The target is the transcriptional regulatory protein RcsB from Escherichia coli.

Target sequence: MNNMNVIIADDHPIVLFGIRKSLEQIEWVNVVGEFEDSTALINNLPKLDAHVLITDLSMPGDKYGDGITLIKYIKRHFPSLSIIVLTMNNNPAILSAVLDLDIEGIVLKQGAPTDLPKALAALQKGKKFTPESVSRLLEKISAGGYGDKRLSPKESEVLRLFAEGFLVTEIAKKLNRSIKTISSQKKSAMMKLGVENDIALLNYLSSVTLSPADKD

Starting nanobody (VHH) binder, numbered sequentially along the chain: QVQLQESGGGLVQPGGSLRLSCAASGFTFSNYSMSWVRQAPGEGREWVSYISAHTGAAYYARSVKGRFTIARDNVKNTLYLLMDSLKSDDTAVYYCARVKKFNPFNPRFDHWGQGTQVTVSS

Folding the sequences together gives this model.
Amino acid sequence: MNNMNVIIADDHPIVLFGIRKSLEQIEWVNVVGEFEDSTALINNLPKLDAHVLITDLSMPGDKYGDGITLIKYIKRHFPSLSIIVLTMNNNPAILSAVLDLDIEGIVLKQGAPTDLPKALAALQKGKKFTPESVSRLLEKISAGGYGDKRLSPKESEVLRLFAEGFLVTEIAKKLNRSIKTISSQKKSAMMKLGVENDIALLNYLSSVTLSPADKD
Amino acid sequence: QVQLQESGGGLVQPGGSLRLSCAASGFTFSNYSMSWVRQAPGEGREWVSYISAHTGAAYYARSVKGRFTIARDNVKNTLYLLMDSLKSDDTAVYYCARVKKFNPFNPRFDHWGQGTQVTVSS
Repeated sequence: MNNMNVIIADDHPIVLFGIRKSLEQIEWVNVVGEFEDSTALINNLPKLDAHVLITDLSMPGDKYGDGITLIKYIKRHFPSLSIIVLTMNNNPAILSAVLDLDIEGIVLKQGAPTDLPKALAALQKGKKFTPESVSRLLEKISAGGYGDKRLSPKESEVLRLFAEGFLVTEIAKKLNRSIKTISSQKKSAMMKLGVENDIALLNYLSSVTLSPADKD
Repeated sequence: QVQLQESGGGLVQPGGSLRLSCAASGFTFSNYSMSWVRQAPGEGREWVSYISAHTGAAYYARSVKGRFTIARDNVKNTLYLLMDSLKSDDTAVYYCARVKKFNPFNPRFDHWGQGTQVTVSS
């Protein structure tokens, strides 16, 4: 009888315990590793016969980082490994950017006890998994996710300065534009990215602008 | 570009043995799990065997378990299938396939070789 070998990674031991307990009830699933940081995860992946990684986006790990950068690294070096992202973050821009990485599923932590078994069952059948709540959030994004080439150069300028911590008034002064113009350009960029407020915008920008050069 | 080229097929008597080889290029062979898949005349493709990228763990279809051995040489970028105790039912074209995502219940492949014919007859 075939078993699906699963690794779980999350920097909170209680989350790892809860996930393992949920998965123990599935007779065709075998948890072969649990890791609390990305360095331990990456160093042990070659030593394990793992089929699926269930991972949080946020973890410590100096060498390999976390988030989208970590997932890109894993896909490059372990391309046959199926990835399910487990996250508390419901920012549509971040979720869309993660889905654009061609992963096998997303599960929100608050729904994990019911949704992880469903995600693994979908994988067993060769299908991807996205919870309904994530699908509804993604309906708010009419364009693609990260790297939307429809941002104008002026809009990109404004977002860069906003990510650096400048107020709209300060950006207006720095770029020699009116406050109304900067506010309009910021609002237009937010609409194109599918983010609704400044907190969501900053979360998106920090997740996608940390590595302007693609690292292998 | 990814290339997979099988060799080692041929005509063999029942009970005989063959070794198939698959030369791989255009990708980092050691990062990918690999599989053998066969297609008998007039039938669909049947999964035969799988070998894990990193641990070398091997899996076999029930119809070939105990008779076939999958192996890989990550230095030579070559996949092997050692076939013993061949039966007429083993007659098929054998394909080397690169595993896209490992799924022991529904394996998926993204690249295939041209195939090598194995014929078992007296």

All structures and effects here come from a model's prediction of the interface, and none is confirmed by experiment.

The first round swaps binder Tyr32 to Lys in the CDR1 loop and Arg108 to Asn in CDR3. Tyr32 rests against target Pro79, and Arg108 hydrogen-bonds to the backbone of target Gly126. The variant is predicted to bind less strongly, so the starting design stays. No reliable binding pose emerges. Lysine may be a poor substitute for a ring lying against proline, but the two swaps cannot be judged separately.

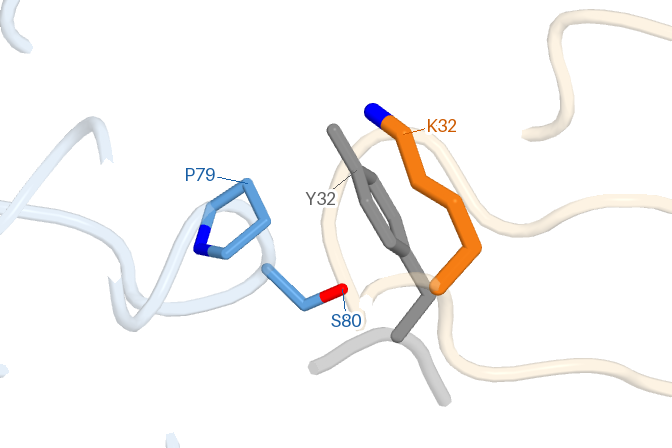
Tyr32 to Lys near target Pro79 and Ser80, with the old side chain gray, the new one orange and target residues blue. Each close-up shows one of several predicted models, with close polar atoms joined by dashes; a bond that most other predictions lack is treated as absent in the text.

Round two swaps binder Phe105 to Ile in CDR3, where the ring sits among target Asn2, Met4, Trp28 and Gln124. The swap is predicted to leave a weaker binder and is dropped. The model cannot place this variant with confidence. Isoleucine is also hydrophobic, so the site probably needs the breadth or flatness of the ring.

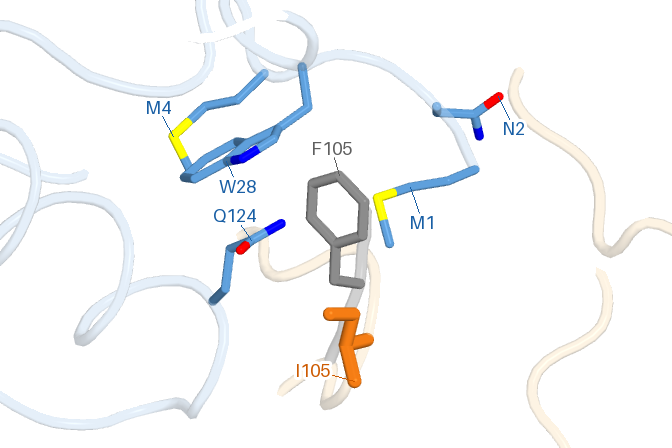
Phe105 to Ile beside target Asn2, Met4, Trp28 and Gln124.

Round three swaps binder Tyr59 to His in CDR2 and Asn103 to Tyr in CDR3. Tyr59 hydrogen-bonds to target Asp49, and Asn103 to the backbone of target Leu123 and Gln124. The mutant is expected to bind about as well as the best design so far and is not adopted. His59 keeps the Asp49 bond, while Tyr103 trades its backbone bonds for a bond to target Ser82 and wider packing that reaches target Met4. The swaps may each be neutral or may offset one another.

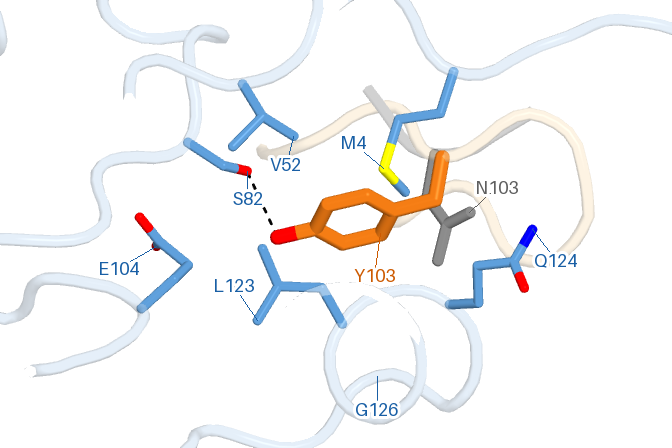
Asn103 to Tyr beside target Met4, Ser82, Leu123 and Gln124.

Round four swaps binder His54 to Met in CDR2, where histidine lies against target Pro46 and Phe78. Predicted binding is impaired, and His54 stays. There is no trustworthy pose to inspect, but a flexible, nonpolar chain may lack the shape or polarity that suits histidine to this spot.

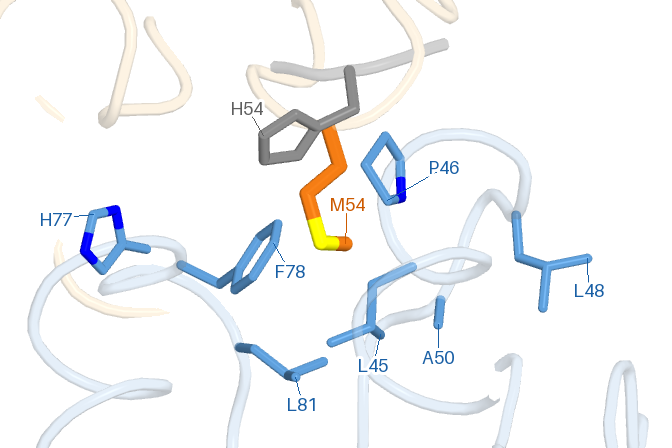
His54 to Met near target Pro46, His77 and Phe78.

Round five swaps binder Lys101 to Phe and Asn103 to Gln, both in CDR3. Lys101 forms a salt bridge with target Glu104 and hydrogen-bonds to the target backbone at Pro79 and Leu81, as Asn103 does at Leu123 and Gln124. The pair disfavors binding in the model and is discarded. The pose is uncertain. Phenylalanine cannot supply lysine's charge or side-chain hydrogen bonds, which is a plausible cause, though the longer amide at 103 may contribute.

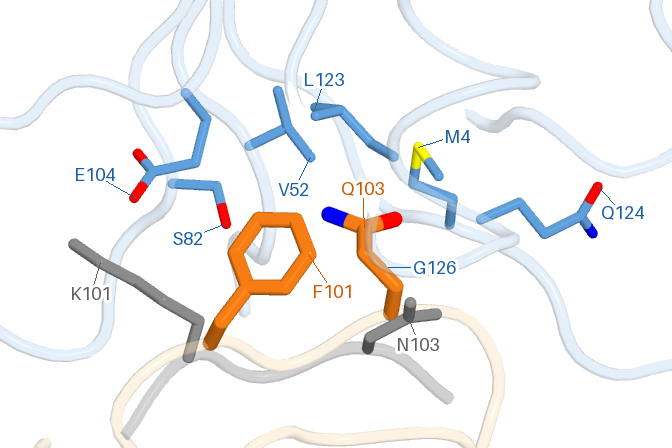
Lys101 to Phe and Asn103 to Gln, with target Ser82, Glu104, Leu123 and Gln124.

Round six swaps binder Phe105 to Asp, replacing the ring that meets target Met4 and Trp28 with a short acid. This variant is predicted to bind less strongly, and Phe105 is retained. No dependable pose results. A carboxylate is costly to remove from water and probably gains little beside these nonpolar side chains.

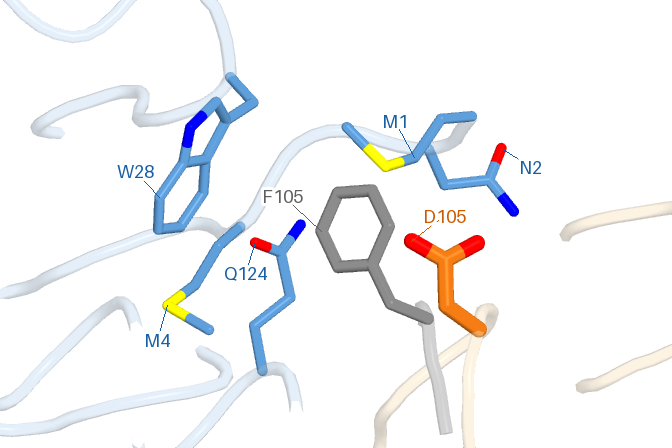
Phe105 to Asp beside target Asn2, Met4, Trp28 and Gln124.

Round seven swaps binder Lys101 to Val and Pro104 to Val in CDR3. Lys101 pairs with target Glu104, while Pro104 touches target Asn2 and bonds to it through the binder backbone. The swaps leave a weaker binder by prediction, and neither is kept. The new placement is unreliable. Loss of the salt bridge is again a candidate cause, as is loss of proline's restraint on the loop.

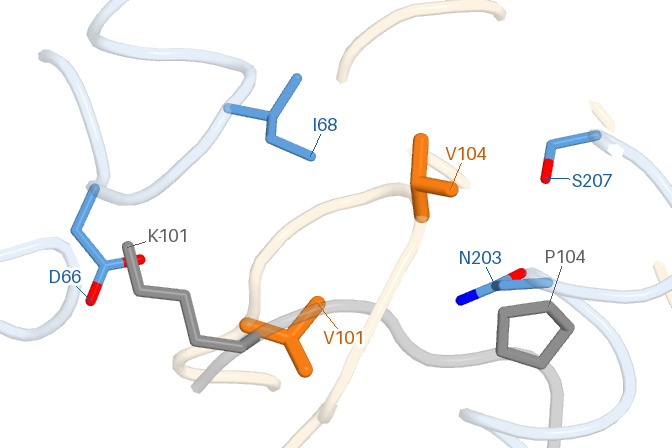
Lys101 to Val and Pro104 to Val, with the old binder laid onto the new pose near target Asp66, Ile68, Asn203 and Ser207.

Round eight swaps binder Asn31 to His in CDR1, where asparagine contacts target His77 and Pro79. The mutant is expected, with some doubt, to bind less avidly than the best design so far and is set aside. Its pose is too uncertain for contacts to explain the result.

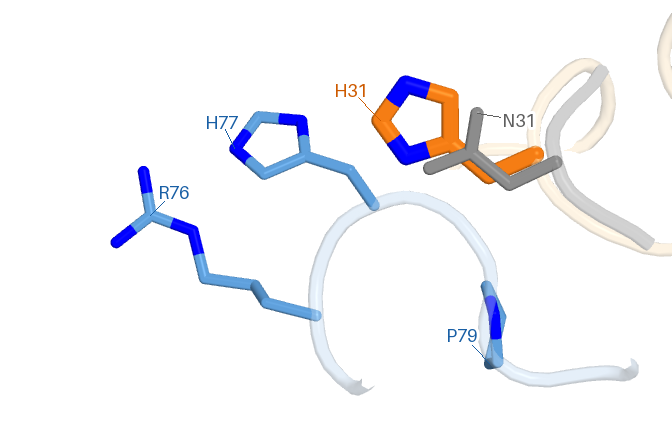
Asn31 to His beside target Arg76, His77 and Pro79.

Round nine swaps binder Lys100 to Gln, at a CDR3 position that only grazes target Pro79 and Ser80. Predicted binding is roughly preserved, and the starting design remains in place. The lysine's charge seems to matter little, although the variant has no firm pose to support that reading.

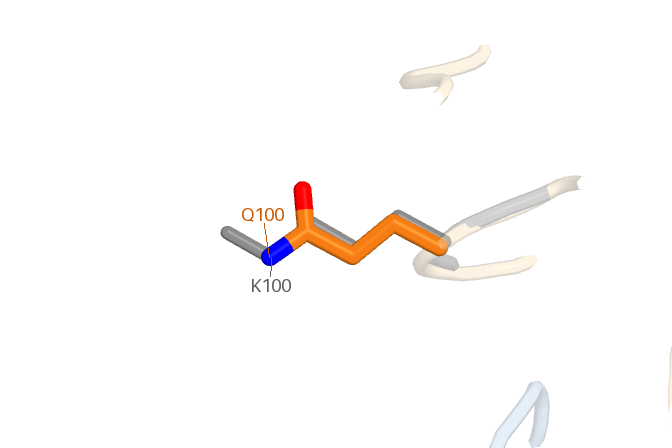
Lys100 to Gln, with no target residue close enough to be drawn.

Round ten swaps binder Asn103 to Tyr alone, removing the amide that bonds to the backbone of target Leu123 and Gln124. The swap favors binding in the model, and this becomes the best design so far. Tyr103 hydrogen-bonds to target Ser82 and lies against target Met4, Ser82, Leu123 and Gln124. Binder Lys101 is also no longer close to the like charge of target Lys75. These changes probably outweigh the lost bonds. Comparison with round three suggests that Tyr59 to His cancels the benefit there.

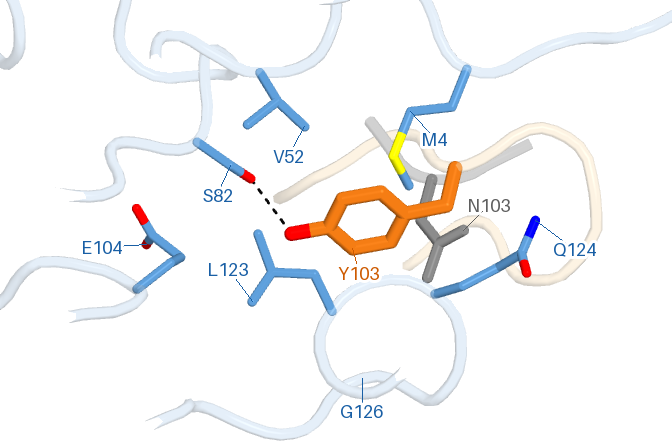
Asn103 to Tyr among target Met4, Ser82, Leu123 and Gln124.

Round eleven swaps binder Asn31 to Leu and, in CDR3, Phe102 to Tyr. Asn31 contacts target His77 and Pro79, while Phe102 now only brushes target His51 and Ser80. The variant is predicted to bind more strongly, and both swaps carry forward. Leu31 keeps the same partners, and Tyr102 rests on His51 and hydrogen-bonds to target Asn2. Either a more nonpolar contact with Pro79 or the added hydroxyl could account for the gain.

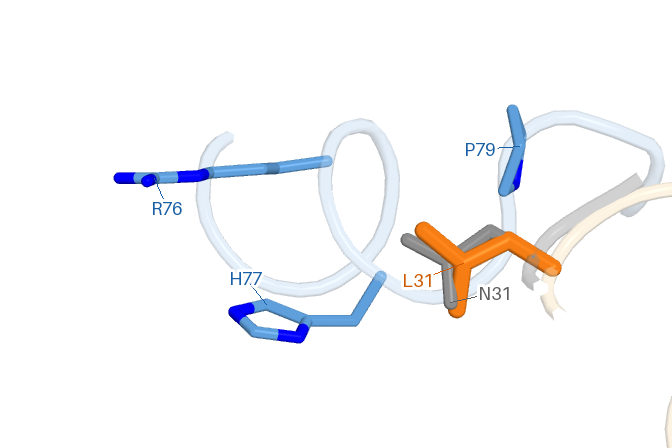
Asn31 to Leu beside target Arg76, His77 and Pro79.

Round twelve swaps binder Tyr103 to Asn and Arg108 to Gln. Tyr103 bonds to target Ser82 and touches target Leu123 and Gln124, whereas Arg108 hardly reaches target Lys125 and Gly126. The swaps are predicted to leave a stronger binder, so the best design so far now carries Gln108 and the original Asn103. Asn103 recovers its bonds to the target backbone, Gln108 stays marginal, and binder Lys100 and Tyr102 gain backbone hydrogen bonds to target Ser80. CDR3 may be better seated overall. Since tyrosine alone outperforms asparagine in round ten, the gain may come from Gln108 or from the changed neighbors of position 103, but neither is isolated.

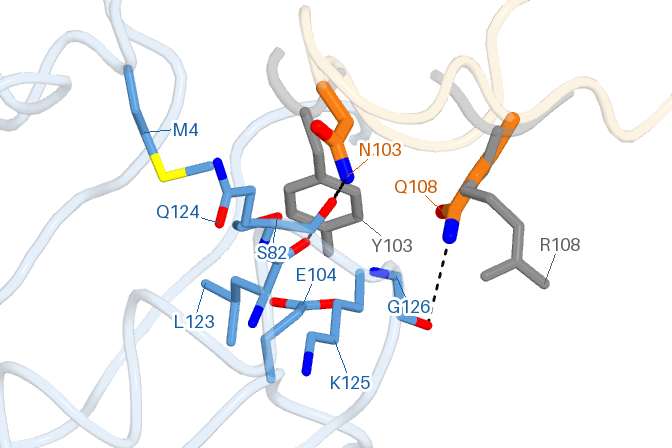
Tyr103 to Asn and Arg108 to Gln, with target Ser82 and Leu123 through Gly126.

Round thirteen swaps binder Lys101 to Arg and Tyr102 to Phe. Lys101 engages target Glu104 and the target backbone at Pro79 and Leu81, while Tyr102 meets target His51 and shares a backbone bond with target Ser80. By prediction, the mutant probably binds less avidly than the best design so far, and it is not kept. Arg101 retains the salt bridge but loses the backbone bonds and approaches the positive charge of target Lys128. Phe102 loses the Ser80 bond. Charge alone may therefore be insufficient at 101, although either swap could be responsible.

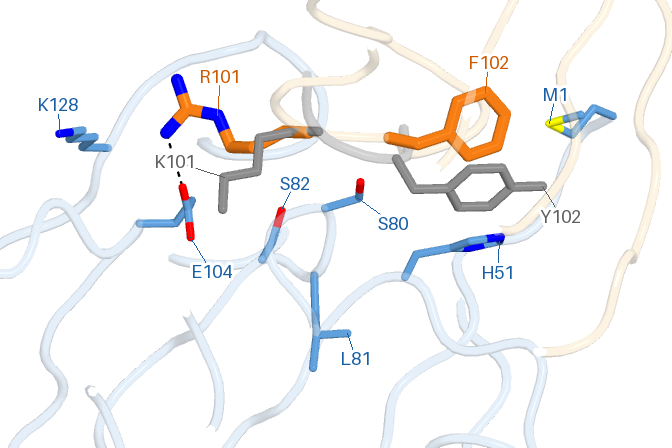
Lys101 to Arg and Tyr102 to Phe, with target His51, Ser80, Glu104 and Lys128.

Round fourteen swaps binder Leu31 to Tyr and His54 to Trp. Leu31 lies against target His77 and Pro79, and His54 against target Pro46 and Phe78. Predicted binding is severely impaired, and both swaps are dropped. Yet Tyr31 adds a hydrogen bond to His77, and Trp54 extends to target Ser80 and Leu81, while binder Lys100 loses its Ser80 bond. These contacts do not explain so large a decline, though the bulkier rings may crowd the site.

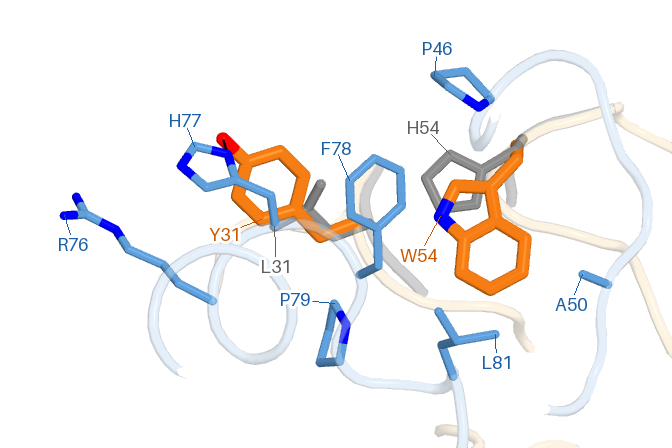
Leu31 to Tyr and His54 to Trp, with target Pro46, His77, Phe78, Pro79 and Leu81.

Round fifteen swaps binder Thr55 to His in CDR2 and Phe105 to His. Thr55 touches target Asp49, and Phe105 spans target Asn2, Asn3, Met4, Trp28 and Gln124. The pair strongly disfavors binding in the model and is rejected. His55 keeps Asp49 and adds target Leu48, but His105 retains only Gln124, and binder Lys100 and Tyr102 lose their backbone bonds to target Ser80. A cost from the smaller, more polar ring would fit the earlier swaps at 105, though His55 cannot be ruled out.

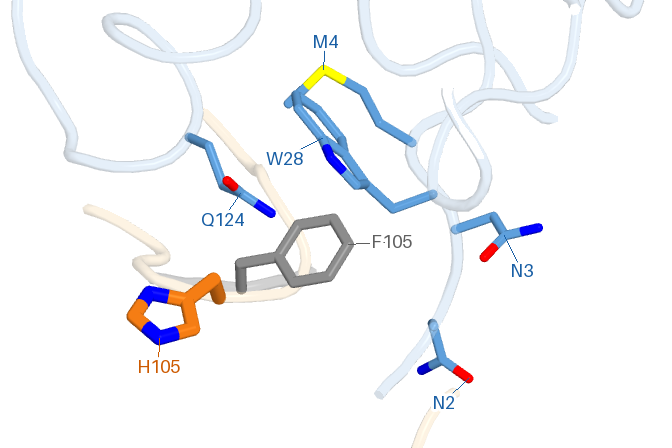
Phe105 to His among target Asn2, Asn3, Met4, Trp28 and Gln124.

Round sixteen swaps binder Tyr102 to Asp and Asn106 to Tyr in CDR3. Tyr102 contacts target His51 and Ser80, and Asn106 hydrogen-bonds to the backbone of target Lys125. The model suggests that the variant probably binds less strongly, so it is passed over. Asp102 keeps both partners, whereas Tyr106 touches target Lys125 and Gly126 without the hydrogen bond. Bonds from binder Lys100 to target Ser80 and from binder Asn103 to target Gln124 also disappear, so a thinner polar network may be the cause.

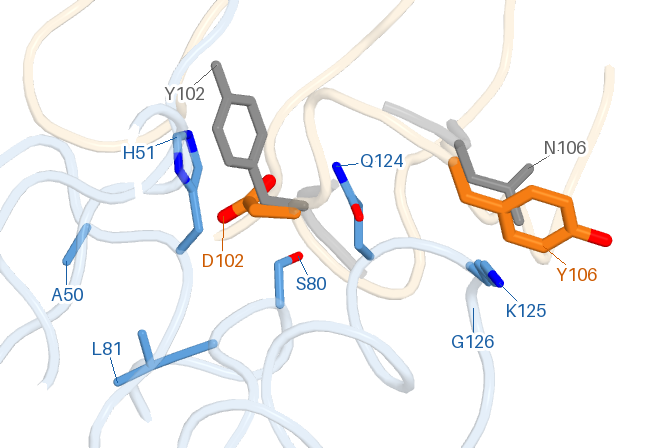
Tyr102 to Asp and Asn106 to Tyr, with target His51, Ser80, Lys125 and Gly126.

Round seventeen swaps binder His54 to Phe and Tyr102 to Phe. His54 rests on target Pro46 and Phe78, and Tyr102 meets target His51 and Ser80. The swaps are predicted to leave a far weaker binder and are discarded. Both new rings keep their packing partners, but the binder backbone at 99, 100 and 102 loses its hydrogen bonds to Ser80, which may explain the decline. Earlier best designs carry Phe102, which casts suspicion on Phe54 without isolating it.

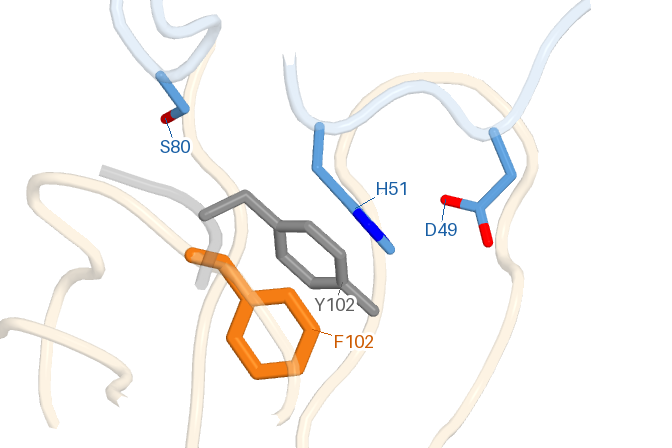
Tyr102 to Phe near target Asp49, His51 and Ser80.

Round eighteen swaps binder Tyr102 to Ser and Asn106 to Ser, replacing the ring against target His51 and the amide bonded to target Lys125. The mutant is expected to bind much as the best design so far does, and it is not adopted. Ser102 still touches His51 and keeps the backbone bond with target Ser80, while Ser106 contacts Lys125 without a hydrogen bond. Neither the ring nor the amide appears essential.

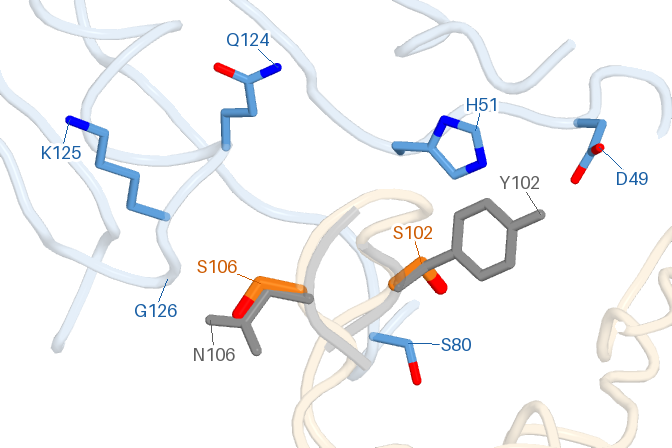
Tyr102 to Ser and Asn106 to Ser, with target His51, Ser80 and Lys125.

The best design overall comes from round twelve and differs from the start by Asn31 to Leu, Phe102 to Tyr and Arg108 to Gln. It is predicted to bind far better than the starting design, with moderate confidence in the modelled interface.

Final sequence: QVQLQESGGGLVQPGGSLRLSCAASGFTFSLYSMSWVRQAPGEGREWVSYISAHTGAAYYARSVKGRFTIARDNVKNTLYLLMDSLKSDDTAVYYCARVKKYNPFNPQFDHWGQGTQVTVSS

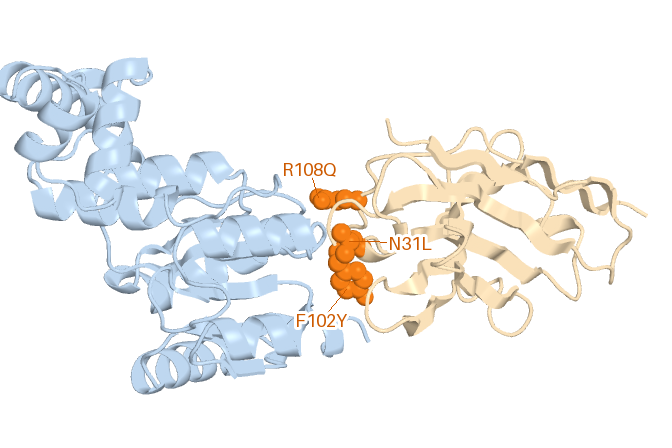
The whole final complex, with the target pale blue, the binder pale orange and the side chains that differ from the start as orange spheres.

The predictions favor a binder whose CDR3 backbone, at positions 99, 100 and 102, hydrogen-bonds to target Ser80. They favor lysine at binder 101, reaching both target Glu104 and the nearby target backbone, and phenylalanine at binder 105, against target Met4 and Trp28. Binder 103 can use asparagine to bond to the target backbone or tyrosine to reach target Ser82. Outside CDR3, the preferred binder residues are His54 against target Pro46 and Phe78, Tyr59 bonded to target Asp49, and Leu31 beside target His77 and Pro79. Support for Leu31, Tyr102 and Gln108 comes only from paired swaps, and binder positions 100, 102 and 106 appear to tolerate some smaller, neutral polar side chains.

The predictions argue against branched or acidic residues at binder 105 and methionine at 54. Less directly, they argue against histidine at 105, larger rings at 54, rings at 31 and any tested replacement of Lys101. Added bulk that makes new contacts is no assurance of better predicted binding, particularly when the backbone bonds to target Ser80 are lost.